An asparagine, its amide able both to give and to accept hydrogen bonds, sat on a loop between helices in the site explored here. The target was the carrier domain of highly reducing polyketide synthase 19 from Pyricularia oryzae, and the binder was an antibody Fv.

Target: AVAAQALELVADKFSNLVLVPRDRLDLLRPLSDVGVDSMLAAEFRGWIYQQLKVNVPYLTMLASTTTLTMLSELIAGKL

Starting antibody: VH: QVQLQESGAEVMKPGASVKISCKATGYTFTDDETEWMKQRPGGGLEYIGEILPLAGLTYYNEKFKGKATFTADTSSNTAYMQLSSLTSEDSAVYYCARIGIDGYYWGQGTTLTVSS VL: DIELTQSPATLSVTPGDSVSLSCRASQSIGDNLHWYQQKSHEPPRLLIKYADELESGIPSRFSGSGSGTDFTLSINSVETEDFGMYFCGQDYDFPLTFGGGTKLEIK

The two are predicted to dock like this:
């Protein structure tokens, strides 16, 4: 419920940041595999904070294990 | 309440190594990064780098690659920074910090003096 | 690396004066700019996070403004306890960087 709502929001933003259509995003693939670099991570972190007041650490964002699904669950646990 | 407790002041000779600890209490350590900072007398703050304890993932400021090494012990909620091949340029106060989730928390600082 | 340039280096004021401290970033960092106070022999203390959000427990005479490259810390009616060093720091991109500081001292 909350995690699914969070996932929808962050997936929509991520789609725009990496220029991948929403229906082609792999929600279980690490963000680093989709081409996220430090600049995109910074923008995404900033947007998440402004929208949801949740701070996602840099290394969490760039970790080889972090997926959109895992990110949405982390965010939901902090709402 | 969140607290970061650093190990005590050190006096070392050039060429030696030192290991500074940073014990976290008041929250679950493993989900967040621990940052390390250097401050020389009368000077500004320099970011050394950080560690994410869960995976041991690290980032080092290029200026400190080869100088600083980070480790963590998740069972004791303690992060460590080792400084090698000490010179007088390494004399400073070293802070650990947790910057992010629900505030900005700094350790009390560890003073390192390197002299002959 | 993103450079943060603080000015002035020193501000000499009398208690009761109002002051503004400047921090300029070498590139846009959005709102990812935080202000710290540091007194002698103490760790830094967070005052303002994300350019304009006052940290809990910090007196309301402190405020922050700006975004992008130009940021300001304001202290309305300086009190004697406010003298010390002030730093800005950014967490927009690696490596994290800090300004050189502004010393607020009694005139």
């Amino acid at each position: 419920a909350v995690a699914a709502q969070a996932l929808e929001l962050v997936a929509d933003k991520f789609s725009n940041l990496v220029l991948v259509p929403r229906d082609r995003l792999d929600l279980l693939r690490p963000l680093s595999d989709v081409g996220v670099d430090s600049m995109l991570a910074a923008e995404f972190r900033g947007w998440i904070y402004q929208q949801l007041k949740v701070n996602v650490p840099y290394l969490t964002m760039l970790a080889s294990t972090t997926t959109l699904t895992m990110l949405s669950e982390l965010i939901a646990g902090k709402l | 309440q969140v607290q970061l407790q650093e190990s005590g002041a050190e006096v070392m000779k050039p060429g030696a190594s030192v290991k500074i600890s940073c014990k976290a209490t008041g929250y679950t350590f493993t989900d967040d990064e621990t940052e390390w900072m250097k401050q020389r007398p009368g000077g500004g703050l320099e970011y050394i780098g950080e560690i994410l304890p869960l995976a041991g993932l690290t980032y080092y400021n290029e200026k400190f690659k080869g100088k600083a090494t980070f480790t963590a012990d998740t069972s004791s909620n303690t992060a460590y920074m080792q400084l090698s091949s000490l010179t007088s340029e390494d004399s400073a106060v070293y802070y650990c910090a947790r910057i992010g989730i629900d505030g900005y928390y700094w350790g009390q600082g560890t003073t390192l003096t390197v002299s002959s | 690396d993103i450079e943060l340039t603080q000015s002035p280096a020193t501000l000499s004021v009398t208690p009761g004066d109002s002051v503004s401290l400047s921090c300029r970033a070498s590139q846009s960092i959005g709102d990812n700019l935080h202000w710290y106070q540091q007194k002698s022999h103490e760790p830094p203390r967070l005052l303002i996070k994300y350019a304009d959000e006052l940290e809990s427990g910090i007196p309301s005479r402190f405020s922050g403004s700006g975004s992008g490259t130009d940021f300001t810390l304001s202290i309305n009616s300086v009190e004697t306890e406010d003298f010390g060093m002030y730093f800005c720091g950014q967490d927009y991109d690696f490596p994290l960087t800090f300004g050189g500081g502004t010393k607020l001292e009694i005139k």

All structures and binding changes came from computer prediction, with nothing measured at the bench. Numbering runs sequentially along each chain, without an antibody scheme. Antibody residues are marked VH or VL, and unmarked numbered residues belong to the target.

## Variant 1: VH 57, VL 32

VH leucine 57 to aspartate and VL asparagine 32 to glutamine were made in the starting antibody, which could not be placed reliably on the target. The variant was predicted to outperform it and became the working design. VH Asp57, in CDR-H2, rested against Leu59 and Ala63, while VL Gln32 grazed Ala42, Arg45 and Gly46. Either mutation could have been responsible.

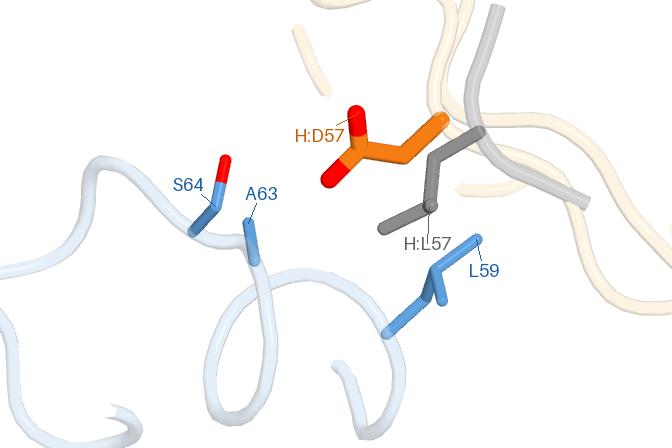
VH leucine 57 to aspartate near Leu59, Ala63 and Ser64, with the old side chain gray, the new one orange and target residues blue. Only one of the repeated predictions is pictured each time, with dashes for its possible hydrogen bonds; the text counts only contacts that most of the models share.

## Variant 2: VL 94

VL phenylalanine 94 to leucine replaced a CDR-L3 ring lying against Tyr58 and Leu59. The modelled interface became stronger, and the mutation was kept. The leucine touched only Tyr58, so a smaller hydrophobic group may have fitted more comfortably, though the contacts alone did not explain the gain.

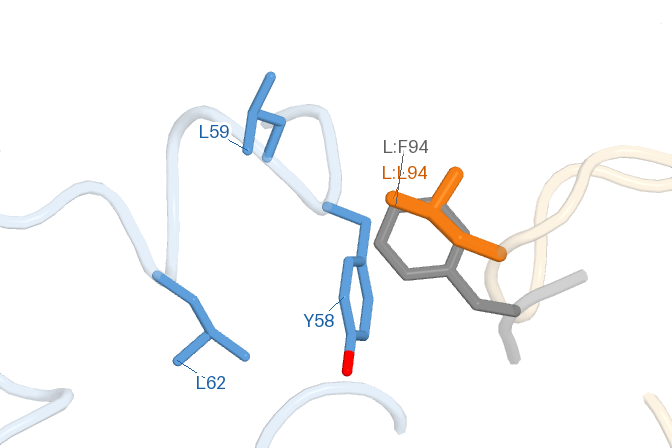
VL phenylalanine 94 to leucine, with target Tyr58, Leu59 and Leu62.

## Variant 3: VH 33 and 102

VH glutamate 33 to aspartate came with VH aspartate 102 to leucine. The glutamate had packed against Pro57 and Leu59 and hydrogen-bonded to the Thr60 side chain and the Leu59 and Thr60 backbone. VH Asp102 had formed a salt bridge with Lys78.

The model estimated that the pair diminished binding, so it was dropped. VH Asp33 kept the packing but lost the hydrogen bonds, probably because it was one carbon shorter. VH Leu102 only brushed Lys78.

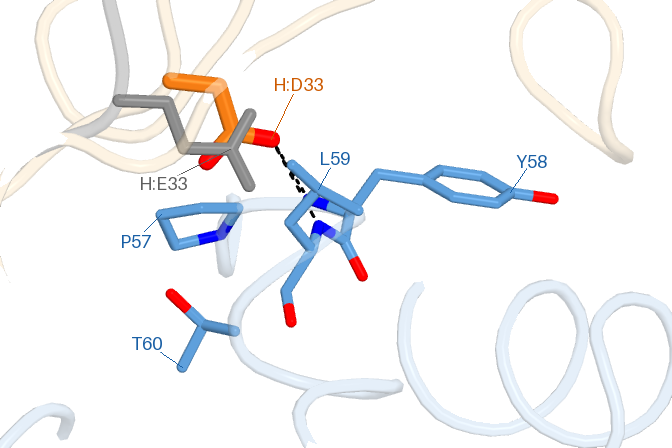
VH glutamate 33 to aspartate, with target Pro57, Leu59 and Thr60.

## Variant 4: VH 33, VL 31

VH glutamate 33 to tyrosine replaced the same partner of Thr60, while VL aspartate 31 to serine replaced a residue hydrogen-bonded to Gln50. The result was a large loss in predicted affinity, and neither was kept. No reliable complex emerged, but a bulky ring might have fitted poorly where a carboxylate had met the target's backbone.

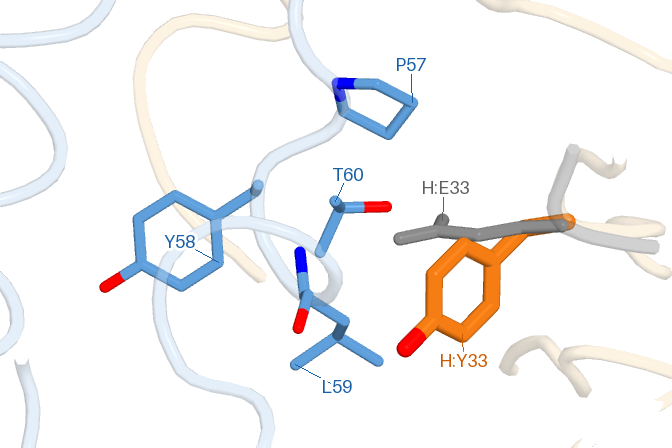
VH glutamate 33 to tyrosine, with target Pro57, Leu59 and Thr60.

## Variant 5: VH 101, VL 53 and 92

VH isoleucine 101 to valine trimmed a side chain touching Val54, Leu74 and Lys78. VL glutamate 53 to leucine replaced a partner of Tyr49 and Lys53, and VL tyrosine 92 to valine a partner of Ala42 and Arg45.

The working design was predicted to remain the better binder by far. The antibody shifted, leaving VH Val101 against Tyr49 and Asn55, VL Leu53 without lasting contact and VL Val92 with only glancing ones. VH Glu33 also lost its bonds to Thr60, showing how changes can spread to unmutated residues.

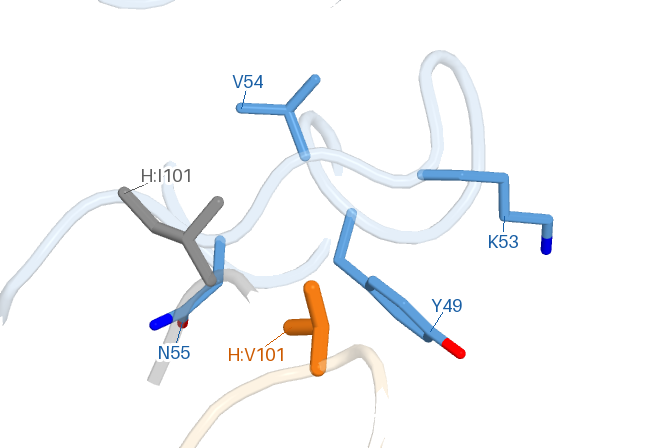
VH isoleucine 101 to valine, with the old binder laid onto the new pose near target Tyr49, Val54 and Asn55.

## Variant 6: VH 58 and 101

VH threonine 58 to tryptophan enlarged a residue grazing Leu59, and VH isoleucine 101 to tryptophan enlarged the CDR-H3 contact with Val54, Leu74 and Lys78. The computed interface grew stronger, and both were carried forward.

VH Trp58 still only grazed Leu59. VH Trp101 kept the isoleucine's partners, added Val56, Pro57, Thr60 and Ile75, and formed a backbone-to-backbone hydrogen bond with Asn55. Fuller coverage of this largely hydrophobic patch seemed the likelier cause, although neither mutation was tested alone. Meanwhile, Lys78 switched its salt bridge from VH Asp102 to VH Asp32.

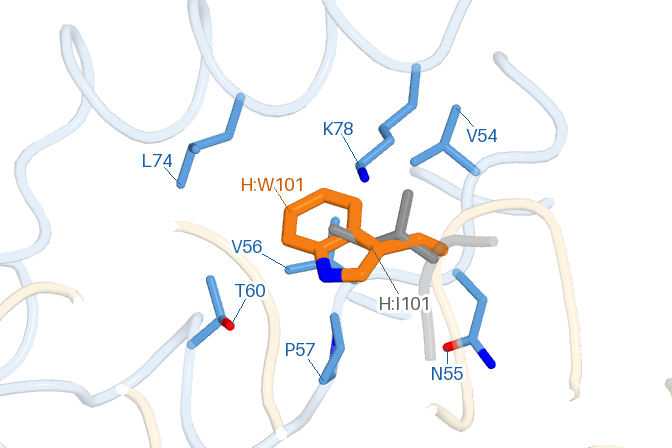
VH isoleucine 101 to tryptophan, with target Val54, Asn55, Pro57, Leu74 and Lys78.

## Variant 7: VL 91

VL aspartate 91 to tryptophan altered a CDR-L3 residue that hydrogen-bonded to Asn55 and, through its backbone, to Arg45. The model estimated weaker binding, so the aspartate stayed. The Arg45 bond survived, but the Asn55 bond and the VH Asp32 salt bridge disappeared, suggesting that a small hydrogen-bond acceptor suited this spot better.

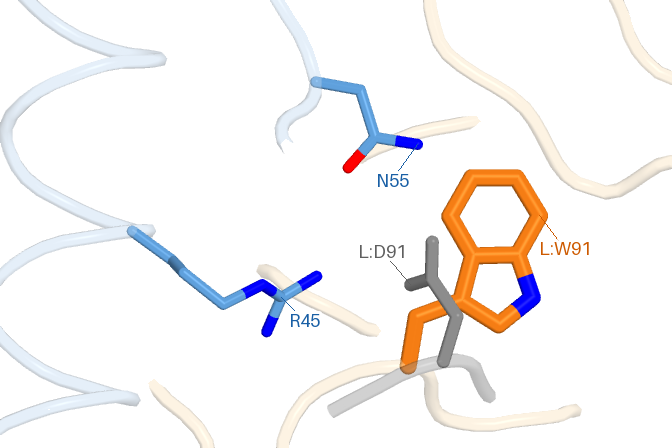
VL aspartate 91 to tryptophan, with target Arg45 and Asn55.

## Variant 8: VL 50

VL tyrosine 50 to aspartate removed a CDR-L2 ring that lay against Tyr49 and Asn55 and hydrogen-bonded to the latter. Predicted affinity fell sharply, and the mutation was discarded. The antibody could no longer be placed with confidence, perhaps because a short, charged group could not replace the ring's packing.

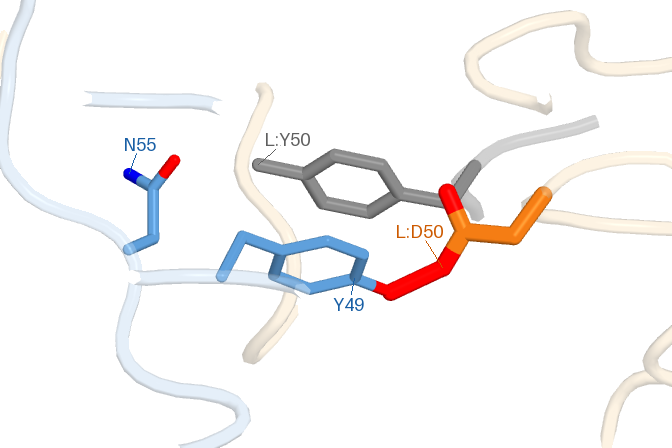
VL tyrosine 50 to aspartate, with target Tyr49 and Asn55.

## Variant 9: VH 57 and 102

VH aspartate 57 to glutamate lengthened a residue now touching Ala63 and hydrogen-bonding to Ser64. VH aspartate 102 to serine changed one that only skimmed Lys78. The variant was predicted to roughly match the working design, which was retained. VH Glu57 preserved the Ser64 bonds and reached Leu59, while VH Ser102 made no stable contact but probably had little to lose.

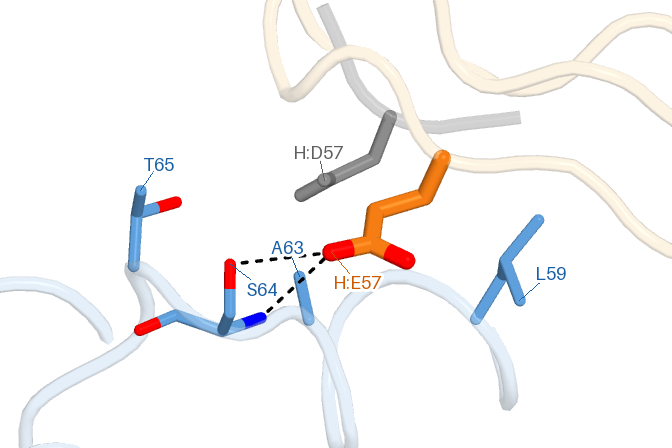
VH aspartate 57 to glutamate, with target Leu59, Ala63 and Ser64.

## Variant 10: VL 50

VL tyrosine 50 to serine exchanged the ring beside Tyr49 and Asn55 for a small, neutral side chain. The modelled interface became weaker, and the tyrosine stayed. Serine touched and hydrogen-bonded to Tyr49 but missed Asn55, suggesting that this position needed to span both.

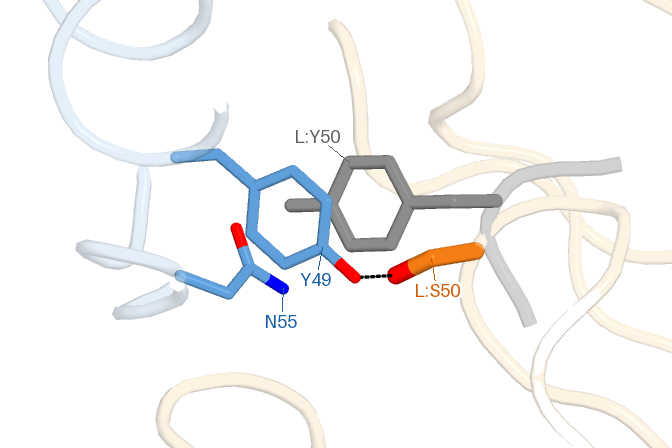
VL tyrosine 50 to serine, with target Tyr49 and Asn55.

## Variant 11: VL 91 and 92

VL aspartate 91 to threonine and VL tyrosine 92 to glutamate changed partners of Asn55 and Ala42 respectively, both bonded to Arg45 through their backbones. The model estimated greatly diminished binding, and neither was adopted. VL Thr91 lost the Asn55 bond, while VL Glu92 still touched Ala42 but released Arg45. Both losses may have contributed.

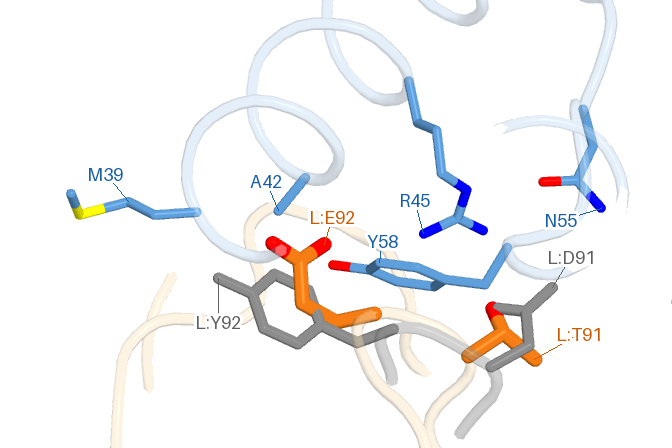
VL aspartate 91 to threonine and VL tyrosine 92 to glutamate, with target Ala42, Arg45 and Asn55.

## Variant 12: VH 102, VL 49 and 53

VH aspartate 102 to glycine and VL lysine 49 to glutamine changed residues that brushed Lys78 and Tyr49 respectively. VL glutamate 53 to asparagine replaced one with a hydrogen bond to Tyr49 and a salt bridge to Lys53.

Predicted affinity was about unchanged, so the working design stood. VL Asn53 lost both bonds, though it and the framework residue VL Gln49 packed against Tyr49. New links from VL Asp91 to Arg45 and VL Asp93 to Tyr58 may have compensated.

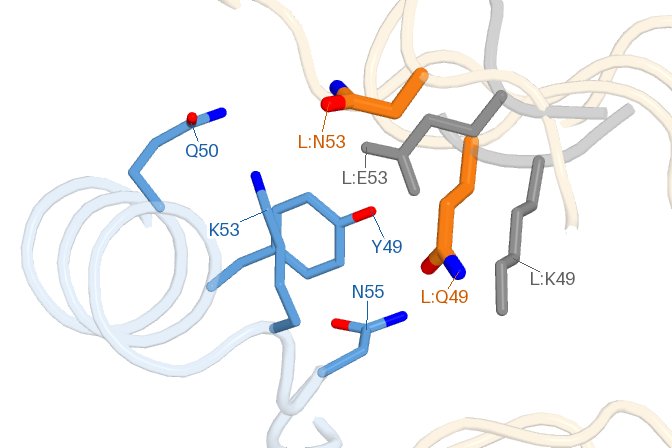
VL glutamate 53 to asparagine and VL lysine 49 to glutamine, with target Tyr49 and Lys53.

## Variant 13: VH 54 and 99, VL 50

This variant combined VH leucine 54 to isoleucine, against Met70; VH isoleucine 99 to threonine, at the edge of Pro57; and VL tyrosine 50 to histidine, against Tyr49 and Asn55. It was predicted to outperform the working design and replaced it.

VH Ile54 held on to Met70, and VH Thr99 had no lasting contact. VL His50 spanned Tyr49 and Asn55 without the tyrosine's hydrogen bond, while VH Asp102 replaced VH Tyr104 as a partner of Asn55. A smaller ring apparently sufficed, but no single mutation could be credited.

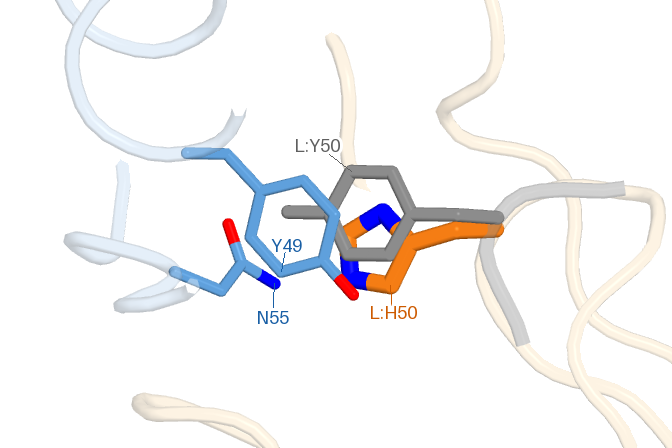
VL tyrosine 50 to histidine, with target Tyr49 and Asn55.

## Variant 14: VH 31, VL 91

VH aspartate 31 to serine altered a contact with Leu74, and VL aspartate 91 to lysine reversed the charge beside Asn55 and Arg45. The computed interface weakened, and both were dropped. The Leu74 contact and the Asn55 bond vanished, and a positive charge near Arg45 may have added to the cost.

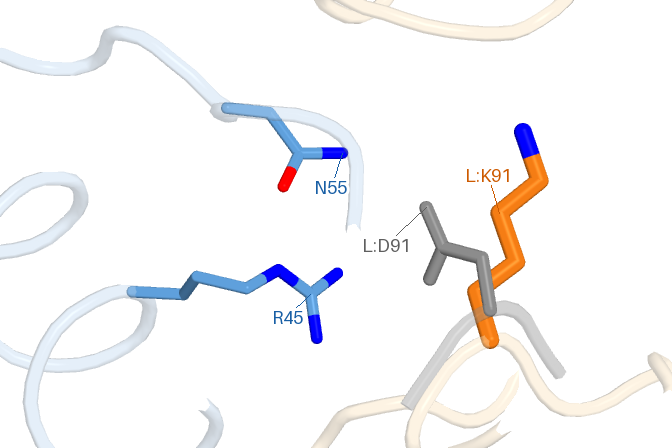
VL aspartate 91 to lysine, with target Arg45 and Asn55.

## Variant 15: VH 55, VL 32 and 53

VH alanine 55 to histidine changed a faint contact with Ala63 and Thr65, and VL glutamine 32 to threonine another with Arg45 and Asn55. VL glutamate 53 to glutamine neutralized the partner of Tyr49 and Lys53.

The model estimated much weaker binding, and none was kept. VH His55 gained packing against Thr65 and Met70, but VL Thr32 lost contact and VL Gln53 retained only its Tyr49 hydrogen bond. VH Asp57 also released the Ser64 backbone. Together, these losses probably outweighed the new packing.

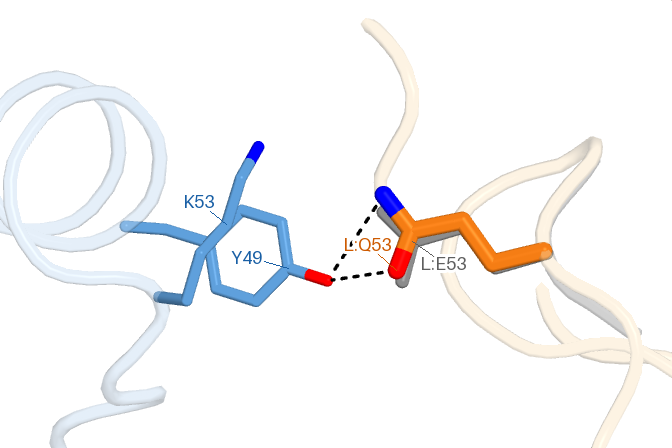
VL glutamate 53 to glutamine, with target Tyr49 and Lys53.

## Variant 16: VL 32 and 91

VL glutamine 32 to arginine and VL aspartate 91 to valine changed two neighbors of Arg45 and Asn55. A large predicted loss of affinity ruled the pair out. VL Arg32 supplied an Asn55 hydrogen bond as VL Val91 lost one, but brought positive charge close to Arg45. Repulsion, with the nearby acid removed, was a plausible cause.

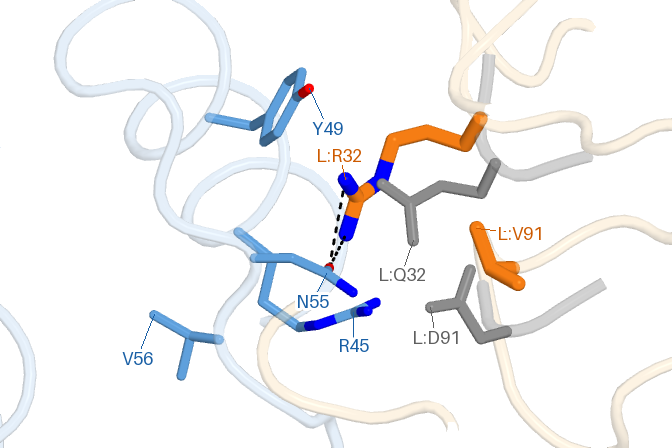
VL glutamine 32 to arginine and VL aspartate 91 to valine, with target Arg45 and Asn55.

## Variant 17: VH 54 and 57, VL 32

VH isoleucine 54 to lysine changed the Met70 contact, VH aspartate 57 to valine the partner of Ala63 and Ser64, and VL glutamine 32 to aspartate a light touch on Arg45 and Asn55. The working design was predicted to bind far better and was retained. VH Lys54 left Met70, VH Val57 met Leu59 without bonding to Ser64, and VL Asp32 merely grazed Arg45. The lost VH contacts offered a likely explanation.

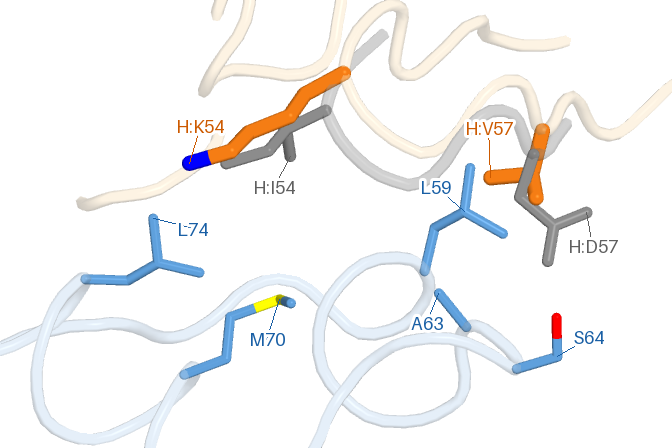
VH aspartate 57 to valine and VH isoleucine 54 to lysine, with target Leu59, Ser64 and Met70.

## What the predictions favored

Variant 13 was the best overall, with a confidently modelled interface and far better predicted binding than the start. It had accumulated VH Ile54, Asp57, Trp58, Thr99 and Trp101, along with VL Gln32, His50 and Leu94.

Final design: VH: QVQLQESGAEVMKPGASVKISCKATGYTFTDDETEWMKQRPGGGLEYIGEILPIAGDWYYNEKFKGKATFTADTSSNTAYMQLSSLTSEDSAVYYCARTGWDGYYWGQGTTLTVSS VL: DIELTQSPATLSVTPGDSVSLSCRASQSIGDQLHWYQQKSHEPPRLLIKHADELESGIPSRFSGSGSGTDFTLSINSVETEDFGMYFCGQDYDLPLTFGGGTKLEIK

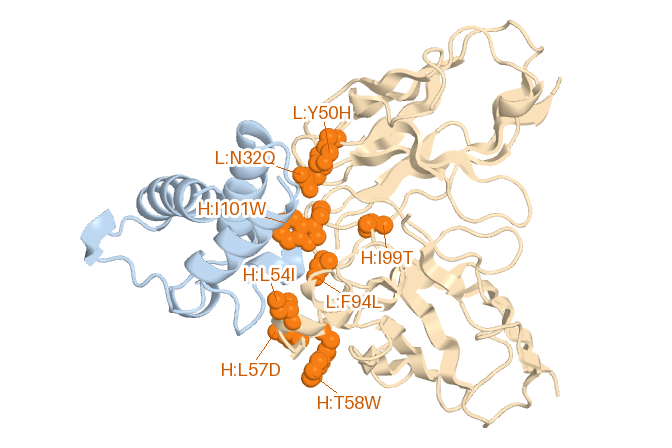
The final complex, with the target pale blue, the binder pale orange and side chains that differ from the start as orange spheres.

In VH, the predictions favored a large aromatic at 101, covering the patch around Val54, Pro57 and Leu74, and a hydrophobic residue at 54 against Met70. They also favored glutamate at VH 33, long enough to bond to Thr60, and either acid at VH 57 for Ser64. Once VH Trp101 was present, VH 102 tolerated small replacements. These preferences were inferred from combined mutations.

In VL, single mutations supported leucine over phenylalanine at 94 beside Tyr58, aspartate at 91 for Asn55, and a ring at 50 spanning Tyr49 and Asn55. VL Tyr92 and VL Glu53 added contacts, although the latter's salt bridge was dispensable in one combination. The predictions argued against short side chains at VL 50, positive charge near Arg45, and trading hydrogen-bonded acids for bulky or nonpolar residues.